The target was an ABC transporter ATPase, or possibly one domain of it.

Target sequence: MQVSYDEIPSSAKVWIYQSDRIIKADEKENIKKALSGFLNNWDSHQSPLKCYGDIWYDIFIIIMVDENLNNASGCSIDKSVHFIKEVEKEMGLSLMDRMIFAYKEKEDIKLVSRSDFQNGINKGDINENTRVFNNLVITKAEFELKWEVPLKESWHKQLC

Starting minibinder sequence: MENFSSEEAEEEVEELAKELGVSSDDFEKIKKEAREEYGDRMNFPQWKQALQVVLILFLDANQ

Predicted structure:
């Protein structure tokens, strides 16, 4: 059962899928509709999962599950991965398998290769205060505090 | 204990690591480090992403 962002607790599990490109407006509408359909029918052991999902910054598909009432099983997680793979296929997007780096430049998000990210660091265009996205956060609490952060607060700092 | 997601993630990242010149022995170190840093709270695809991050850091340290 899909709920709003505010209804998901801070202990909820989080999955973040970063696109290899900016999702176009018509693609975003189609993905959000499909995501809502998946989330509203998503279950574990035939009991509904309390979950949230949306597209953030036209780049990230974010899914959260409140496990206080019903835990996501291995089978339930496999179904969500299958859903994401269908989105990749239908939209011609990569959401799970790439070395693409996202960072903010002013109000825009740049998606670049590993080599271009390193070149940006070497030139000083990307620095310790550049906002990056730590997609390894696993709870809503971590997402709110540690997802979009200055480079010095993310695993990305080790690239400097 | 095994599910398709976890083993598939390791196989996919190992194939990428091999293409990038990382030995099988070094990939075992990458898996160990990822497990130590991120492991017990990770599911596929979070596990795949953790492996990719540690692979990135390994490549950077050896260039």
């Amino acid at each position: 059962m899909q709920v709003s962002y505010d209804e998901i607790p801070s202990s909820a599990k989080v999955w973040i899928y970063q696109s290899d490109r900016i999702i176009k407006a018509d693609e975003k509408e189609n993905i959000k509709k499909a995501l809502s359909g998946f989330l509203n029918n998503w279950d574990s052991h035939q009991s509904p999962l309390k979950c949230y999902g949306d597209i953030w910054y036209d780049i990230f598909i974010i899914i959260m599950v409140d496990e206080n009432l019903n835990n996501a099983s291995g089978c339930s997680i496999d179904k969500s991965v299958h859903f994401i793979k269908e989105v990749e296929k239908e939209m011609g997007l990569s959401l799970m398998d790439r070395m693409i780096f996202a960072y903010k430049e002013k109000e825009d998000i740049k998606l670049v290769s590993r080599s271009d990210f390193q070149n940006g660091i070497n030139k000083g265009d990307i620095n310790e205060n550049t906002r990056v996205f730590n997609n390894l956060v696993i709870t809503k609490a971590e997402f709110e505090l540690k997802w979009e952060v200055p480079l010095k607060e993310s695993w990305h700092k080790q690239l400097c | 204990m095994e599910n398709f997601s976890s083993e598939e993630a390791e196989e996919e990242v190992e194939e990428l690591a091999k293409e990038l010149g990382v030995s099988s022995d070094d990939f075992e170190k990458i898996k160990k480090e990822a497990r130590e840093e991120y492991g017990d709270r990770m599911n596929f695809p979070q596990w795949k992403q953790a492996l990719q991050v540690v692979l990135i850091l390994f490549l950077d340290a050896n260039q």

Every structure and outcome here reflects a computer model's view of the interface, and none was measured in a lab.

The first variant carried S5L, at a binder loop position where serine had no consistent contact with the target. With this change, affinity was predicted to stay about the same. The leucine reached target I77, but binder N43 let go of that residue and binder F4 left target D78, so gains and losses may have cancelled. The starting design remained the parent, the best design so far and the base for the next change.

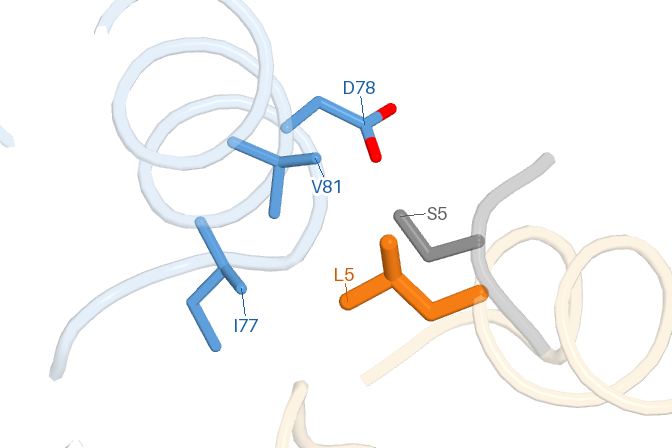
S5L is shown near target I77, D78 and V81, with the old side chain gray, the new one orange and target residues blue. Each close-up shows one of several predicted models, with close polar atoms joined by dashes; the text goes by what most predictions agree on, which may be fewer bonds.

Q49N+A50R+V53A altered the binder's third helix, where Q49 hydrogen-bonded to the backbone of target I16, A50 grazed target L136, and V53 lay against target L136 and W155. This variant was expected to bind far more weakly than the parent. R50 gained a hydrogen bond to the target's L136 backbone and A53 kept both neighbours, but N49 lost its bond and only brushed the surface. Shortening two interface side chains probably cost more than the arginine returned.

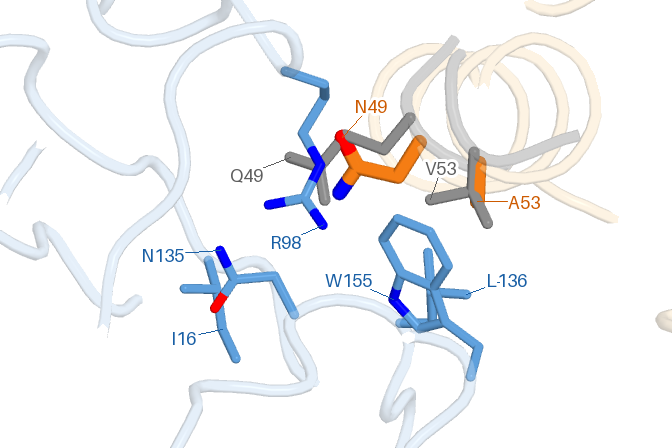
Q49N and V53A are shown with target I16, R98, N135, L136 and W155.

Y38F removed the hydroxyl from a tyrosine in the binder's second helix that rested on target L136. In silico, the change lowered affinity. The phenylalanine still met L136, so the contacts did not explain the loss.

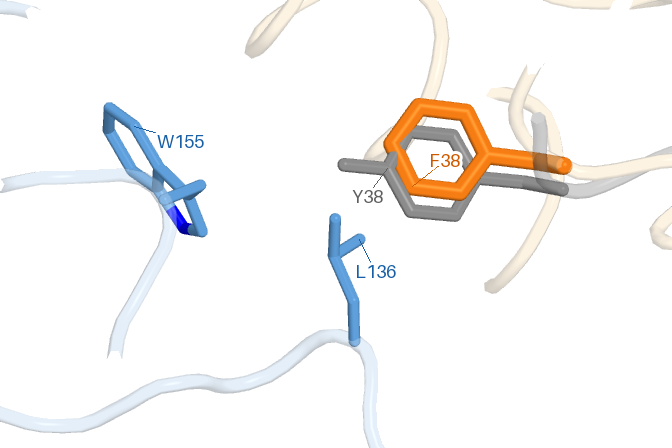
Y38F is shown beside target L136 and W155.

R41V+P45M+K48Y spanned a binder loop and the third helix. R41 had touched target I138, P45 had nestled against target W15, Y17 and V81, and K48 had formed a salt bridge with target D97. Compared with the parent, the variant showed a loss of predicted affinity. M45 and Y48 both reached target M96, but position 45 left the two aromatic rings, the salt bridge vanished, and V41 only skimmed I138. Any of these losses could have been responsible.

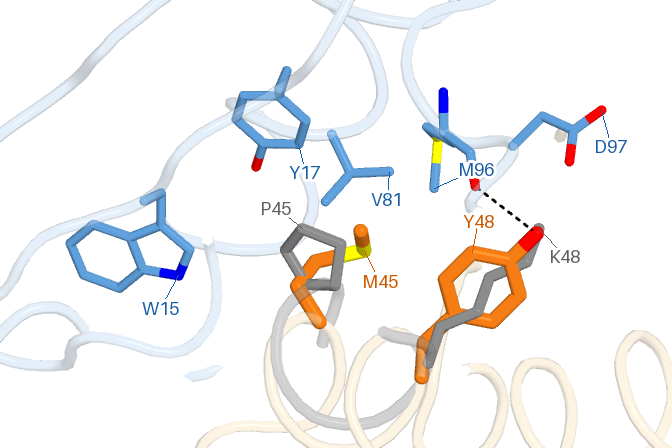
P45M and K48Y are shown among target W15, Y17, V81, M96 and D97.

I56Y enlarged a third-helix residue that sat in a hydrophobic patch formed by target M99, F101, W155 and L159. The prediction placed it below the parent. The tyrosine hydrogen-bonded to the backbone of target R98 and reached target R114, but lost W155 and L159, while binder L16 came away from M99. A compact aliphatic side chain seemed to fit this patch better than a long ring with a polar tip.

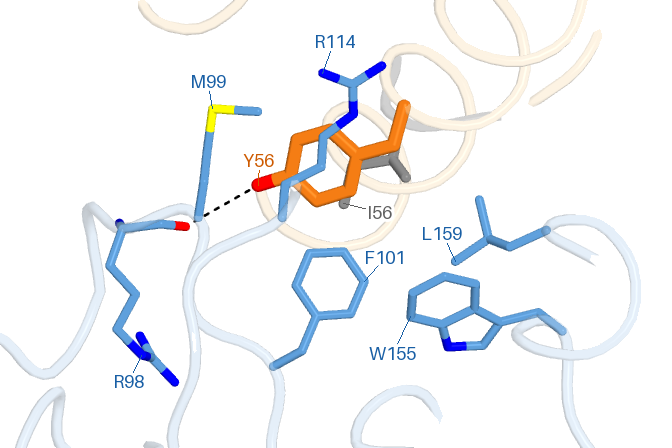
I56Y is shown with target R98, M99, F101, R114, W155 and L159.

R41V+F44M+L59F changed the loop arginine beside target I138 and two third-helix residues, F44 on target V81 and L59 on target R114. With these changes, affinity was predicted to decrease. V41 and F59 kept their partners, whereas M44 traded V81 for target K13 and W15, and binder I56 lost target W155. This rearrangement may have hurt, though no single change could be blamed.

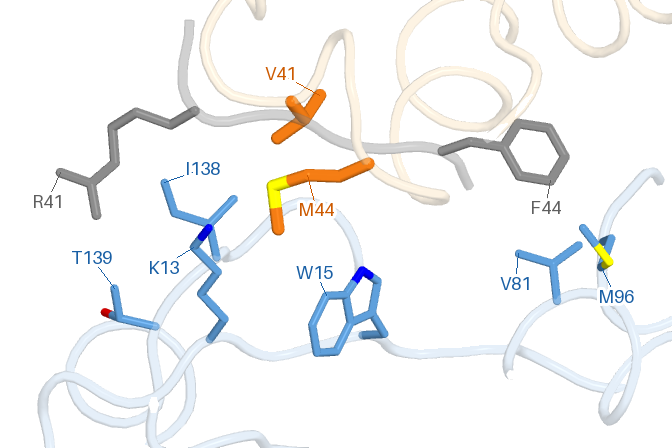
F44M and R41V are shown with target K13, W15, V81, M96, I138 and T139.

S5A+Y38F+D60A combined changes at the free loop serine, the tyrosine on target L136, and a third-helix aspartate that leaned on target L159. Weaker binding than the parent's was expected. A5 found no lasting partner, F38 stayed on L136, and A60 scarcely reached L159. Since Y38F had been unfavourable alone, the result could not show whether trimming D60 carried a cost of its own.

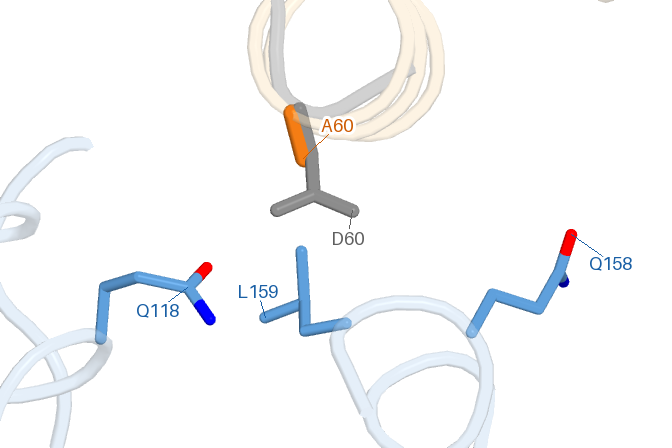
D60A is shown near target Q118, Q158 and L159.

Q46E+I56A+L59Y lay along the third helix. Q46 had hydrogen-bonded to the backbone of target V14 and touched target W15 and I138, I56 had filled the hydrophobic patch, and L59 had met target R114. In silico, affinity fell sharply. E46 formed a salt bridge with target K13 but lost the backbone bond and I138, A56 retained only target M99, and Y59 stayed on R114. The emptied patch and the missing bond were both plausible causes; unlike glutamine, a charged glutamate side chain cannot donate a hydrogen bond.

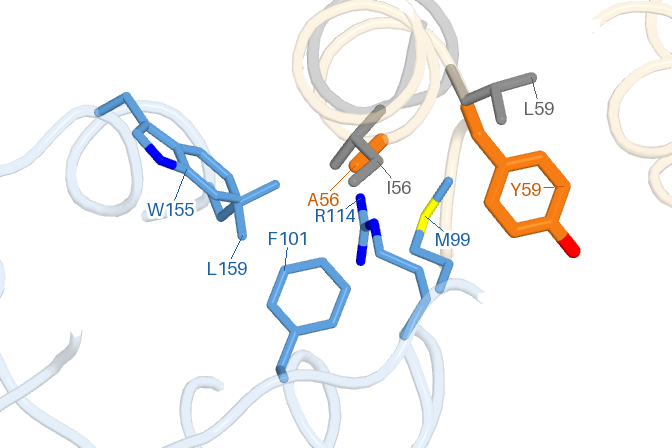
I56A and L59Y are shown with target M99, F101, R114, W155 and L159.

F44Y added a hydroxyl to the ring that rested on target V81 at the start of the binder's third helix. Relative to the parent, the variant showed a gain in computed affinity. The tyrosine had the same partner, so its contacts offered no clear reason, although a polar tip might suit a partly exposed site. F44Y was carried forward in the new parent.

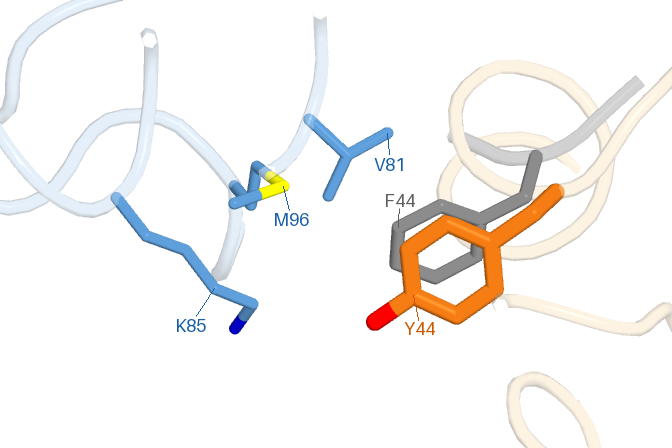
F44Y is shown beside target V81, K85 and M96.

R41L put a hydrophobic residue in place of the loop arginine that lay on target I138. Modelling ranked it below the parent. The leucine touched both target L136 and I138, but binder M42 lost I138, and binder N43 lost its hydrogen bond and packing with target W15. Arginine may have helped hold the loop in a shape that let its neighbours engage.

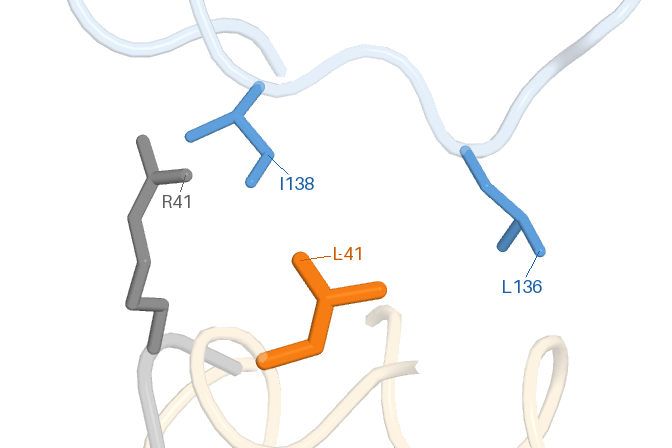
R41L is shown with target L136 and I138, the old binder laid onto the new pose.

F4N changed a loop residue near the binder's N terminus. In this parent, F4 lay against target D78, V81, H82 and K85, and its backbone hydrogen-bonded to D78. With asparagine there, affinity was predicted to drop. N4 made no stable contact, and binder N43 again parted from target W15. A small polar side chain apparently could not replace a broad ring in securing this loop to the target helix.

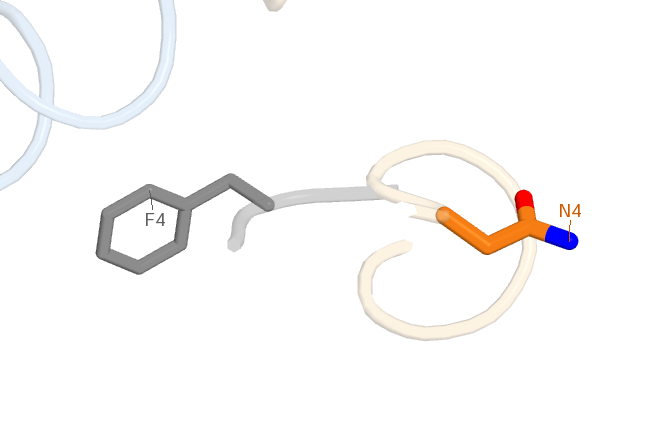
F4N is shown with the old binder laid onto the new pose and no target residue close enough to draw.

N43D placed a negative charge in the loop before the third helix, where asparagine hydrogen-bonded to target W15 and touched both W15 and target I77. The variant was expected to bind more strongly than the parent. Aspartate preserved those contacts and added a salt bridge with target K13. The benefit likely came from complementing a nearby positive charge with almost no change in shape. N43D joined F44Y in the parent.

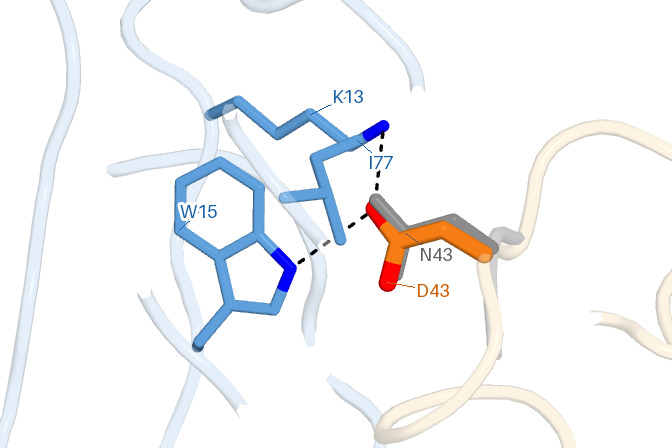
N43D is shown with target K13, W15 and I77.

N3R+L20Y+Q46H involved three parts of the binder. Loop residue N3 had grazed target D78, first-helix L20 had grazed target M99, and Q46 had bonded to the target's V14 backbone beside W15 and I138. In silico, the combination raised affinity. R3 remained marginal, Y20 settled on M99, and H46 kept the glutamine's contacts while adding a hydrogen bond to W15 and contact with target K13. Binder R41 and Q49 also gained bonds to the backbones of target L136 and N135, respectively. Better packing and hydrogen bonding may both have helped, but no change was tested alone. All three entered the parent.

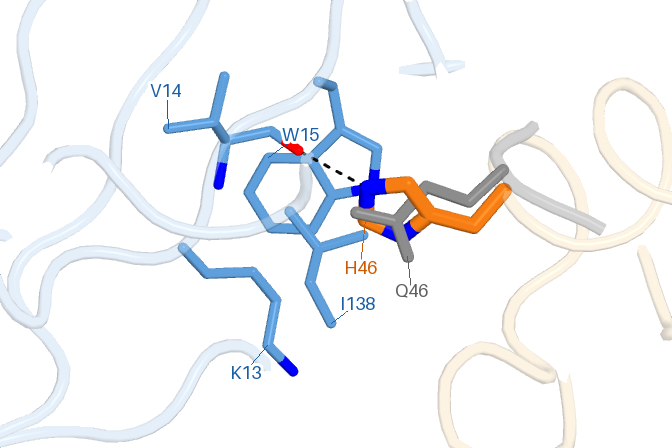
Q46H is shown among target K13, V14, W15 and I138.

F4P+R41Y+L59F replaced the ring on the target's D78 to K85 helix, the arginine engaging target L136 and I138, and the leucine on target R114. The modelled affinity was lower than the parent's. F59 still met R114, but neither P4 nor Y41 held on to the target. The two detached loop residues were the likelier cause, in keeping with the single changes at those positions.

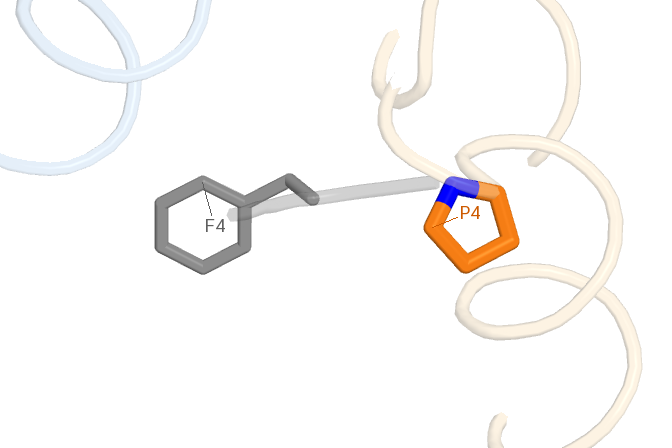
F4P is shown with the old binder overlaid on the new pose and no target residue near enough to appear.

D43Y put a bulky ring in place of the loop aspartate, which in this parent hydrogen-bonded to target W15 and touched target I77, without the earlier salt bridge. The calculation placed the variant below the parent. Y43 touched target G74 and I77, but both it and binder H46 now lacked a hydrogen bond to W15. A short hydrogen-bond acceptor seemed more useful here than extra surface.

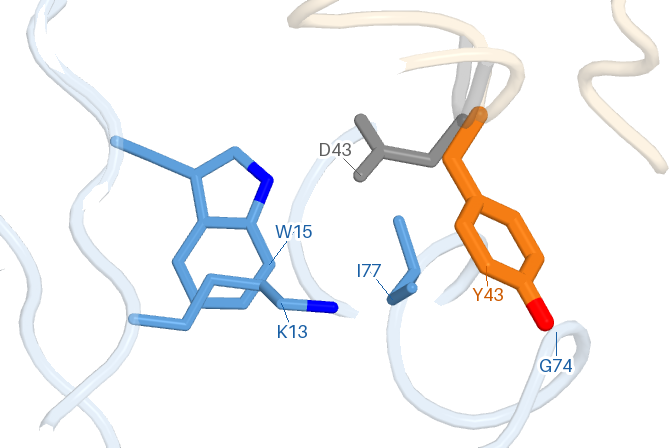
D43Y is shown with target K13, W15, G74 and I77.

Y20R+D43E+Y44H lengthened the same aspartate and replaced the binder tyrosines on target M99 and V81. With these changes, affinity was predicted to fall steeply. R20 and H44 made only glancing contacts. E43 formed a salt bridge with target K13, yet the bonds from binder positions 43 and 46 to target W15 disappeared. The charge pair apparently could not offset the combined loss of aromatic packing and hydrogen bonds.

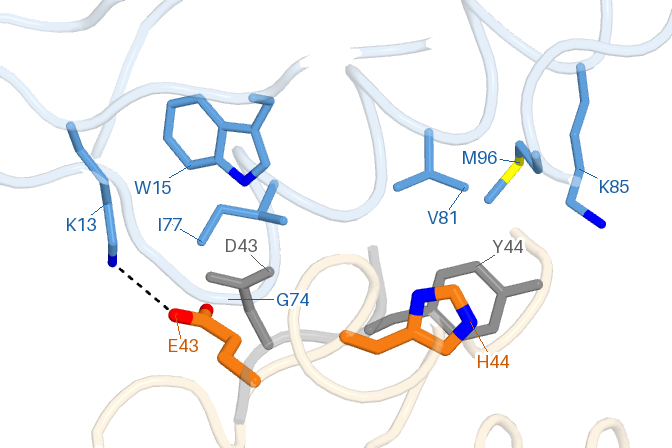
D43E and Y44H are shown with target K13, W15, G74, I77, V81, K85 and M96.

R3H changed the N-terminal loop residue that just brushed target D78. Binding was expected to be on par with the parent's. The histidine hydrogen-bonded to D78 and binder M1 reached target K79 and H82, while binder V53 lost target R98. New contacts at a presumably mobile chain end may have been worth little, and the change was not kept.

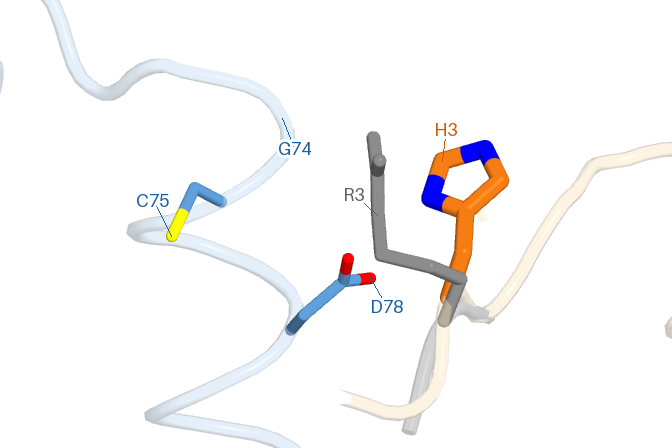
R3H is shown near target G74, C75 and D78.

The best design overall carried N3R+L20Y+N43D+F44Y+Q46H. It was predicted to bind far better than the starting design, and its interface was modelled with confidence.

Final sequence: MERFSSEEAEEEVEELAKEYGVSSDDFEKIKKEAREEYGDRMDYPHWKQALQVVLILFLDANQ

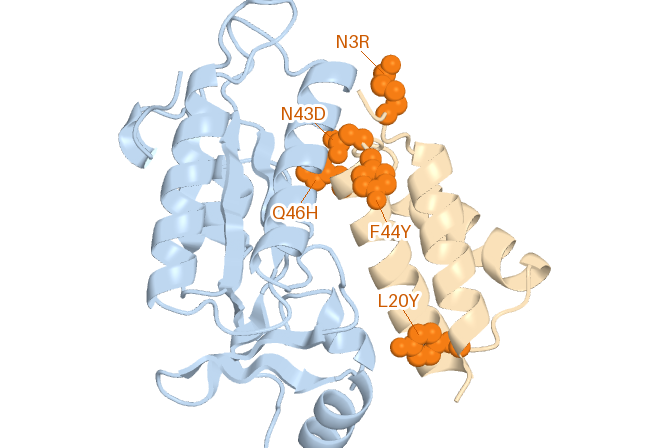
The whole final complex is shown with the target pale blue, the binder pale orange and the side chains that differ from the start as orange spheres.

Taken together, the predictions favoured a binder whose third helix carried most of the interface. At one end, aliphatic V53, I56 and L57 covered the hydrophobic surface around target W155 and L159. At the other, Y44 lay on target V81, compact P45 fitted against target W15 and Y17, and H46 and the short, acidic loop residue D43 hydrogen-bonded to W15. Binder R41, H46, Q49 and Q52 supplied polar groups that reached the target's backbone. Around this core, the preferred design had aromatic rings at binder positions 4, 20 and 38, with tyrosine favoured over phenylalanine at both 38 and 44.

The predictions disfavoured removing the ring at binder position 4, making 41 hydrophobic, or putting tyrosine at 43 or 56. Combinations that shortened 49 and 53, shrank 56, or removed the tyrosines at 20 and 44 fared worst, even though each gained a hydrogen bond or salt bridge. The changes that were kept largely preserved the contacts already in place.